User: The target is an ArsR family transcriptional regulator from Seleniivibrio: MTQLDSAVEIIKSIADRNRMRILLMLNKRPMCVCELDAVLGIALSTISAHLKQMRSAGVITSEKDGRWVIYRISDDTSIRTIVSSLSGQLYDDTQVVEDLKMIDGISREECAKK

My starting antibody Fv is: VH: QVQLKQSDAELVKPGASVKISCKASGYTFTDRLMHWVKQKPEQGLDWIGYIDPKSGDTKYNEKFKDKVTLTADKSSSTASMHLNSLTSEDSAVYFCKRNSFFGNYWGQGTTLTVSS VL: DILMTQSHKFMSTSVGDRVSITCKASQDLEYNVAWYQQKPGRSPKVLIYSASLRYTGVPDRFTGSGSGTDFTLTISNVQSEDLTDYFCQQQFDPSLTFGVGTKLELK

Backbone model:
């Protein structure tokens, strides 16, 4: 796979309104699917498909923490640069502000009760 | 093209109130926060707060929360800042400001002079 | 909240010199810092965003660098029109914070 092919896969993996919202939420802190669902309010199968697409492109990673799977932004420098640039341009967007405000009040323990 | 046009300079007496407006054009008013910034002569920029024009939610810098009230009128795409109980410490240039994906937009500034 | 510290309120320089203005953040911002130039009686004008990206139309002599907590605006070959005020701003949180500013003046 060429460098150009990889770049295309990265852009494709975030070229969606909800995947961009997921990206910016994960840029704030690592999150599990239930926390992402609490903000997005879309079908869990859709969130899982988004996460799979982003992970397959190397934009996010996952790790088990007890019974949860925790997603986070990749440590790859190229990915961090792209995410930082997007974050700096979107931190003032009303949807992004509302999303990030909601994650301040969400925890996996509270999400697990539901 | 994005444009933030602020109301004219004000000369007011201590104890009065004033309303400074910022009319937005060239974008969807409810898609971005509107910020307000204070600058006294020869001094730095001091963030006052923001309003979310979609929801009406506000957030204030603690030092301004009792001085300032922010509002937004969707129908006229106008954000407003009301300052109460004016003193000479309120004499400054006030800017409205919003970010965009590829730029930063500032109003031209409104000079407020509080003088007896 | 995020504190942005510019340690030098004034810096003296000469036309043709190279000068560096520093800004320190109270937390890791990665690259989320902007730099502004402000001339007397004018609104601030963005020079740099995302720590190092030059805004359209900004001369090459302005460069931004740094990441994390330490950021620098460098002006090479200082021109007379550059002798004005410079502010950093964090682009990380919508509760905006600015450095106090650095005034660049003739030595």
């Amino acid at each position: 796979m060429t460098q150009l092919d990889s770049a295309v896969e990265i852009i494709k993996s975030i070229a969606d309104r909800n995947r961009m919202r997921i990206l910016l939420m994960l840029n704030k802190r690592p999150m599990c699917v239930c926390e992402l669902d609490a903000v997005l309010g879309i079908a869990l199968s859709t969130i899982s498909a988004h996460l799979k697409q982003m992970r397959s492109a190397g934009v996010i990673t996952s790790e088990k923490d007890g019974r949860w799977v925790i997603y986070r932004i990749s440590d790859d420098t190229s990915i961090r640069t792209i995410v930082s640039s997007l974050s700096g341009q979107l931190y003032d967007d009303t949807q992004v502000v509302e999303d990030l405000k909601m994650i301040d009040g969400i925890s996996r323990e509270e999400c697990a009760k539901k | 093209q994005v444009q933030l046009k602020q109301s004219d300079a004000e000369l007011v007496k201590p104890g009065a109130s004033v309303k400074i407006s910022c009319k937005a054009s060239g974008y969807t008013f409810t898609d971005r926060l509107m910020h307000w910034v204070k600058q006294k002569p020869e001094q730095g920029l001091d963030w006052i707060g923001y309003i979310d024009p979609k929801s009406g939610d506000t957030k204030y810098n603690e030092k301004f929360k009792d001085k300032v009230t922010l509002t937004a009128d969707k129908s006229s795409s106008t954000a407003s800042m009301h300052l109460n109980s004016l003193t000479s410490e309120d004499s400054a240039v006030y800017f409205c400001k919003r970010n965009s994906f590829f730029g930063n937009y500032w109003g031209q500034g409104t000079t407020l002079t509080v003088s007896s | 909240d995020i504190l942005m510290t510019q340690s030098h309120k004034f810096m003296s320089t000469s036309v043709g010199d190279r000068v560096s203005i520093t800004c320190k953040a109270s937390q890791d911002l990665e690259y989320n810092v902007a730099w502004y130039q402000q001339k007397p009686g004018r609104s601030p004008k963005v020079l740099i965003y995302s720590a190092s990206l030059r805004y359209t139309g900004v001369p090459d002599r302005f460069t931004g660098s740094g990441s994390g907590t330490d950021f620098t605006l460098t002006i090479s070959n200082v021109q007379s029109e550059d002798l004005t005020d410079y502010f950093c701003q964090q682009q990380f949180d919508p509760s905006l914070t600015f450095g106090v500013g650095t005034k660049l003046e003739l030595k």

How does it sit?

Advisor: It has no reliably predicted placement on the target. All structures and effects here come from computation, not experiment. Numbering runs sequentially along each chain; HC and LC mark the antibody's heavy and light chains, and unmarked residues are the target's.

User: What does HC F101N do in CDR-H3?

Advisor: It is predicted to be helpful. The Fv now settles into a pose, with HC Asn101 against Gln89. A small amide may suit that polar neighbor better than a phenyl ring. This variant becomes the template.

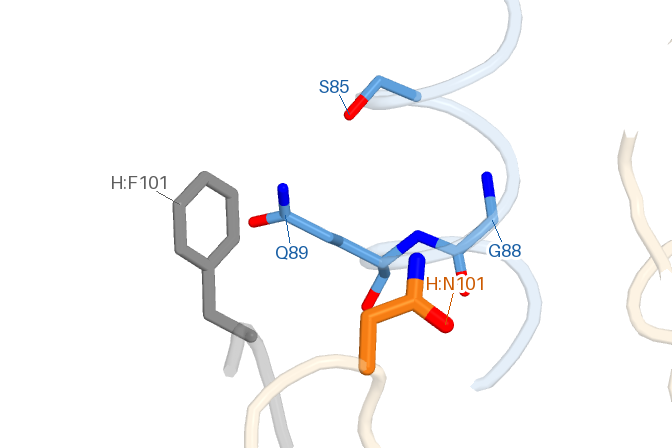
HC F101N near Gly88 and Gln89, with the old binder laid onto the new pose: old side chain gray, new orange, target residues blue. Dashes in these pictures mark polar contacts in a single prediction; only those that persist from model to model count as bonds in the text.

User: And HC D57S + LC E30N?

Advisor: The pair is predicted to be helpful, and is carried forward. In CDR-H2, HC Asp57 forms a salt bridge with Lys101, which serine only grazes. In CDR-L1, position 30 trades its Arg80 salt bridge for a hydrogen bond to that residue's backbone and packing on Ser84. LC Asp28 now pairs with Arg80 and LC Asp93 with Lys28, while HC Tyr50 meets Val97. These gains may outweigh the loss of CDR-H1 backbone bonds to Asp92 and Thr94.

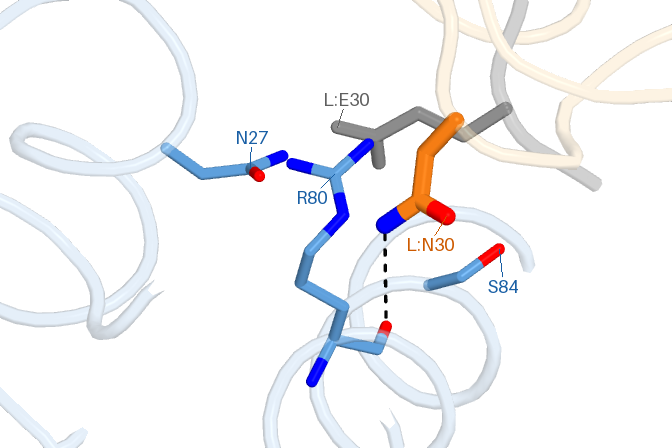
LC E30N beside Arg80 and Ser84.

User: What about HC L33S + D52H + T58R?

Advisor: This is predicted to be very harmful, leaving no dependable pose. In the template, HC Leu33 rests on Asp92 and Val97, HC Asp52 rests on Thr94, and HC Thr58 skims Lys101. Lost packing or added bulk could be responsible, but no edit is isolated.

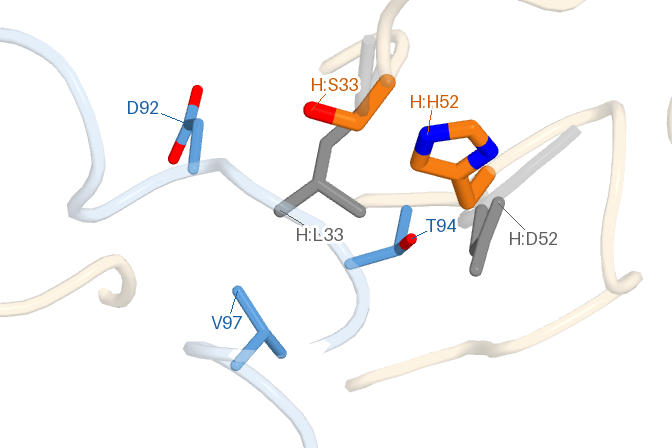
HC L33S + D52H near Asp92, Thr94 and Val97, with the variant laid onto the earlier pose.

User: HC D52N + LC F92Y?

Advisor: Together they are predicted to be harmful. HC Asn52 keeps Thr94 and adds a hydrogen bond to Glu98. However, LC Phe92 in CDR-L3 lies against Asn27 and Lys28, whereas tyrosine only brushes Tyr91. Both light-chain salt bridges and the Arg80 backbone bond also vanish, suggesting the trouble lies on that side.

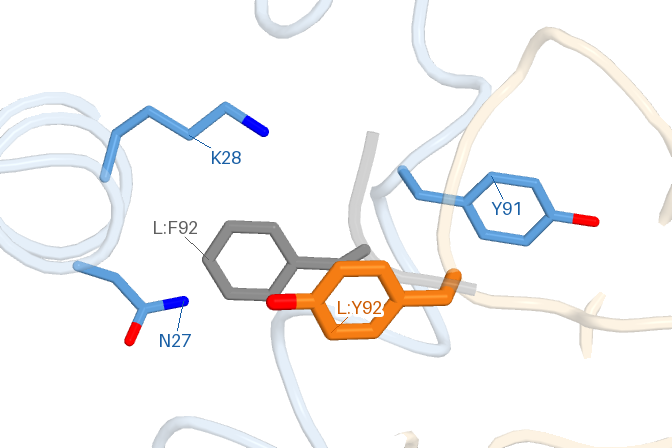
LC F92Y with Asn27, Lys28 and Tyr91.

User: Suppose LC N30E alone restores the glutamate.

Advisor: That is predicted to be very harmful, and the pose becomes uncertain. Asparagine's amide can donate a hydrogen bond to the Arg80 backbone and glutamate cannot, which may explain why this template depends on it.

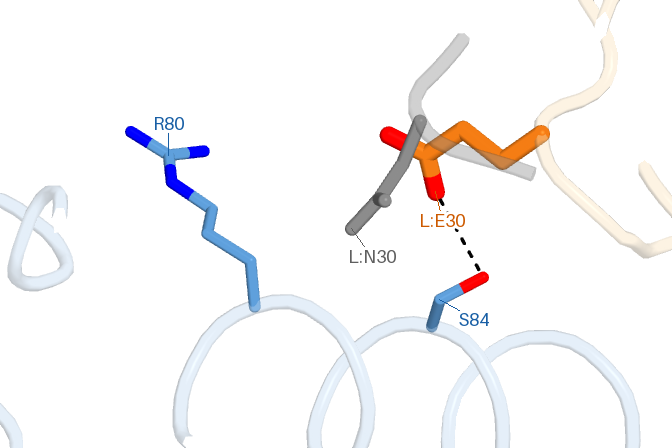
LC N30E beside Arg80 and Ser84.

User: How about LC Y31V + N32V?

Advisor: The variant is predicted to be severely harmful, with no trustworthy placement. LC Tyr31 only grazes Thr81 and Ser84, but LC Asn32 hydrogen-bonds to both the side chain and backbone of Ser84. Valine's side chain can do neither, a plausible but unisolated cause.

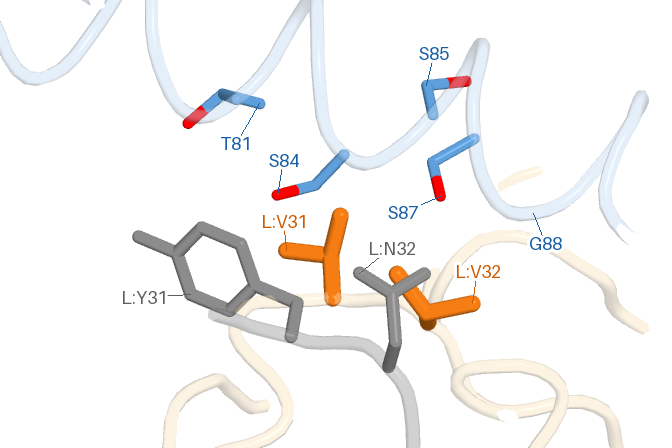
LC Y31V + N32V near Thr81 and Ser84.

User: And HC Y50F + LC N30R + LC N32W?

Advisor: These are predicted to be very harmful too, leaving the pose unresolved. HC Tyr50, on Val97, loses its hydroxyl, while large side chains replace both asparagines that grip Arg80 and Ser84. Crowding against that helix is one possible reason.

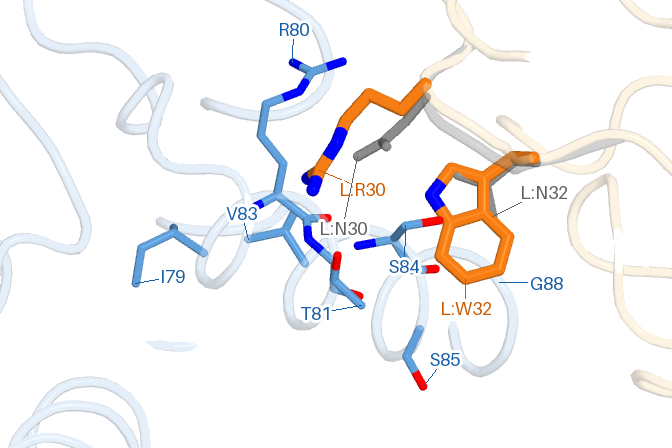
LC N30R + N32W near Arg80 and Ser84, with the variant laid onto the earlier pose.

User: What of HC N99G + LC S95P?

Advisor: The combination is predicted to be strongly harmful, and no clear pose survives. Glycine removes the side chain of HC Asn99, which hydrogen-bonds to Tyr91 and Asp92. LC Ser95 has no consistent target contact, though proline could reshape CDR-L3.

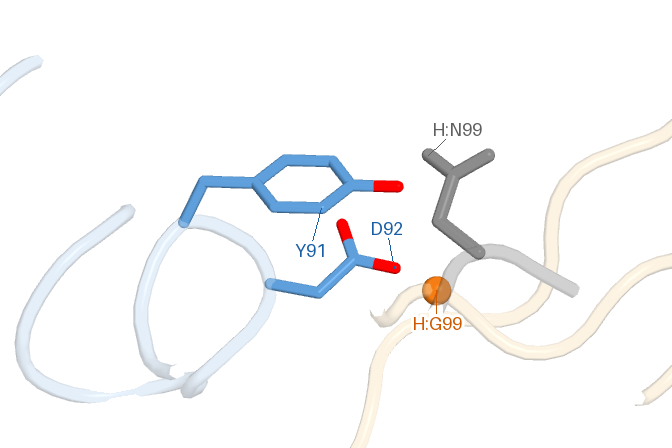
HC N99G beside Tyr91 and Asp92.

User: HC N101L + LC N30E + LC Y55H?

Advisor: This set is predicted to be very harmful, again without a reliable pose. HC Asn101 touches Gln89, while LC Tyr55 in CDR-L2 makes no lasting contact. N30E, which removes the amide at Arg80, is disruptive alone, so this says little about the other two.

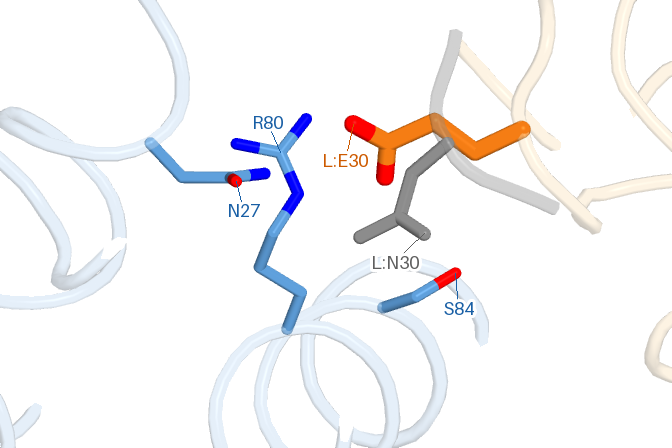
LC N30E near Asn27, Arg80 and Ser84.

User: What about HC L33A + D52N + K54E?

Advisor: They are predicted to be very helpful, giving a new template. HC Ala33 keeps leucine's Val97 contact and gains a backbone-to-backbone bond with Asp92. HC Asn52 adds a bond to the Thr94 backbone, and position 54, previously without steady contact, just reaches Thr94. HC Asp31 also bonds backbone-to-backbone with Thr94, HC Arg32 packs against Asp92, and HC Ser57 bonds to Glu98. The smaller alanine may let CDR-H1 approach more closely, though the edits share the credit.

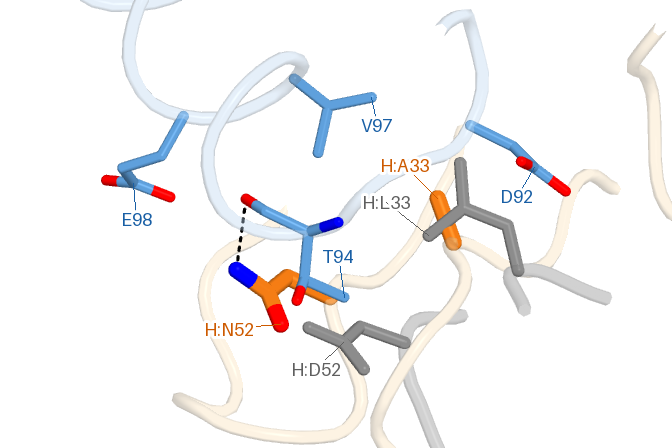
HC L33A + D52N among Asp92, Thr94, Val97 and Glu98.

User: And LC D28E + N30K + N32Y?

Advisor: That variant is predicted to be severely harmful, with no convincing placement. It lengthens the acid that pairs with Arg80 and replaces both asparagines bonding to Arg80 and Ser84. This helix seems to favor short polar partners.

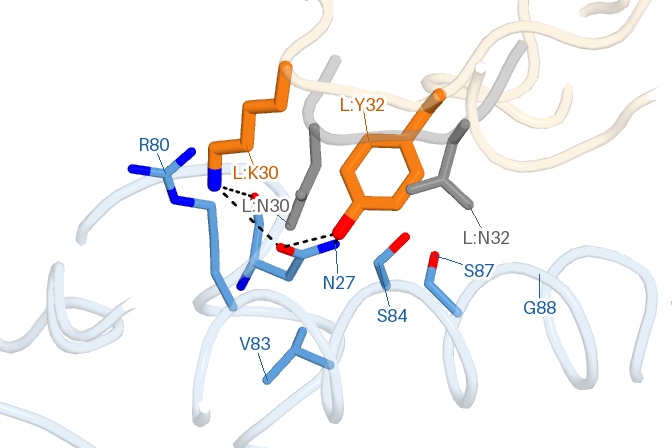
LC N30K + N32Y near Arg80 and Ser84.

User: LC Y31L by itself?

Advisor: It is predicted to be harmless, with essentially no change. Tyrosine leans on Ser84 and leucine scarcely reaches it, so the ring appears dispensable. The template keeps tyrosine.

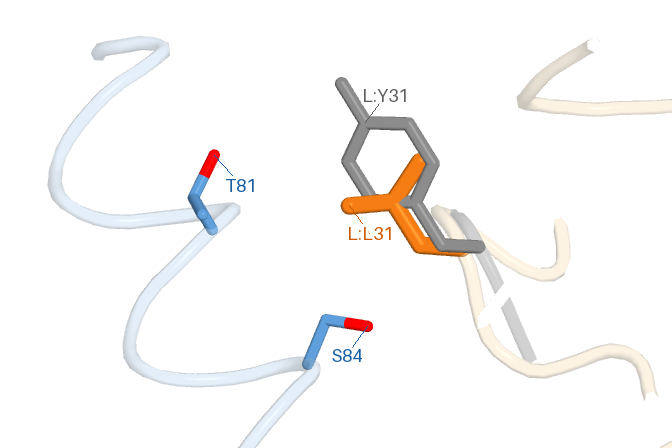
LC Y31L beside Thr81 and Ser84.

User: What if HC N101F brings phenylalanine back?

Advisor: The reversal is predicted to be harmful. Phenylalanine still lies against Gly88 and Gln89, but the backbone-to-backbone bond with Gly88 seen with asparagine is gone. This again suggests a preference for the small amide.

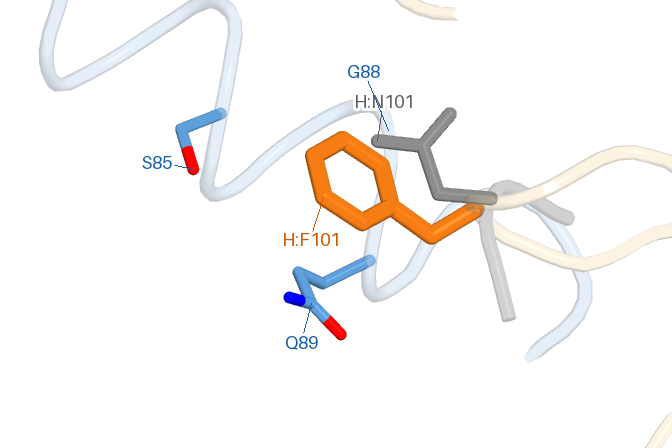
HC N101F beside Gly88 and Gln89.

User: And next door, HC S100L?

Advisor: That edit is predicted to be harmful. Serine nestles against Asp92, whereas leucine finds no steady partner, although the HC Asn99 backbone gains a bond to Asp92. A greasy side chain probably fits poorly beside the carboxylate.

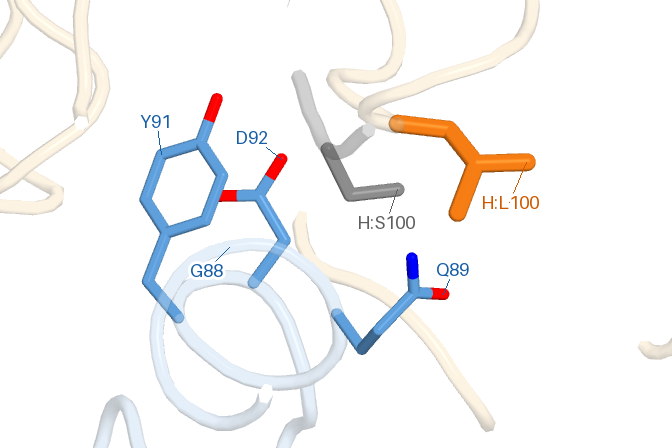
HC S100L near Tyr91 and Asp92.

User: How does LC P94L fare in CDR-L3?

Advisor: It is predicted to be harmful. Leucine keeps proline's packing on Tyr91, Val97 and Leu100 and adds a backbone bond to Tyr91. HC Ser100 gains a bond to Asp92, while LC Phe92 loses Asn27. These contacts don't clearly explain the decline; proline's rigidity may matter.

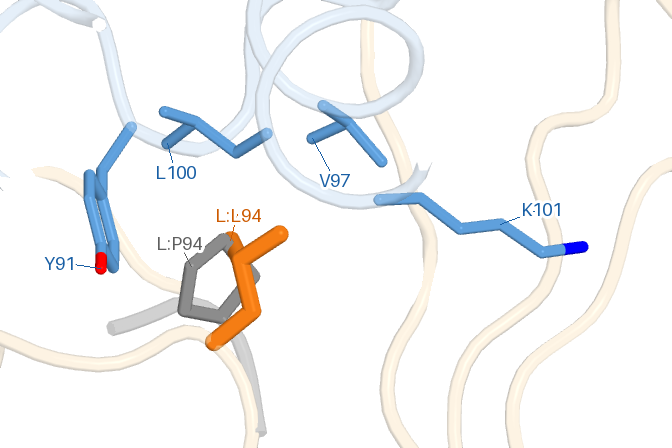
LC P94L against Tyr91, Val97 and Leu100.

User: And HC N101L alone?

Advisor: This is predicted to be harmful. Leucine retains both the Gly88 backbone bond and the packing on Gly88 and Gln89, so contacts give no explanation. With both leucine and phenylalanine falling short, polarity or compactness may be what counts.

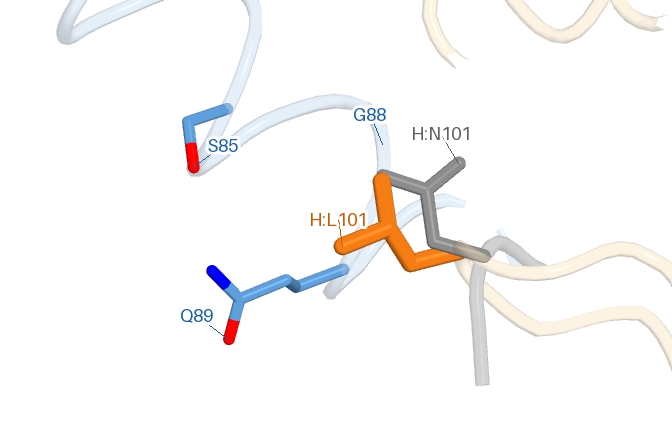
HC N101L beside Gly88 and Gln89.

User: Which design is best overall?

Advisor: The one carrying HC L33A + D52N + K54E + D57S + F101N and LC E30N. It is predicted to be far better than the start, with a confidently modelled interface: VH: QVQLKQSDAELVKPGASVKISCKASGYTFTDRAMHWVKQKPEQGLDWIGYINPESGSTKYNEKFKDKVTLTADKSSSTASMHLNSLTSEDSAVYFCKRNSNFGNYWGQGTTLTVSS VL: DILMTQSHKFMSTSVGDRVSITCKASQDLNYNVAWYQQKPGRSPKVLIYSASLRYTGVPDRFTGSGSGTDFTLTISNVQSEDLTDYFCQQQFDPSLTFGVGTKLELK

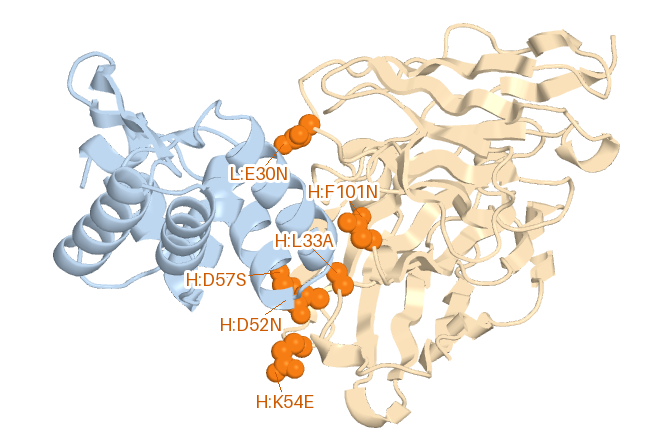
The final complex, target pale blue and binder pale orange, with side chains that differ from the start as orange spheres.

User: What does this target want from a binder?

Advisor: The predictions favor compact polar residues along the helix from Arg80 to Gln89: asparagines at LC 30, LC 32 and HC 101, with LC Asp28 pairing with Arg80. At the Asp92 loop and neighboring Thr94, they favor close backbone bonding from HC Asp31, Ala33 and Asn52, with HC Ser100 alongside and HC Arg32 and Arg98 supplying salt bridges to Asp92.

The hydrophobic patch of Tyr91, Val97 and Leu100 suits LC Pro94, with HC Tyr50 also on Val97. LC Phe92 covers Asn27, LC Asp93 pairs with Lys28, and HC Lys59 with Asp104.

The predictions argue against large hydrophobic residues at HC 100 and 101, leucine at LC 94, and long or charged replacements for the CDR-L1 asparagines, though LC 31 tolerates leucine.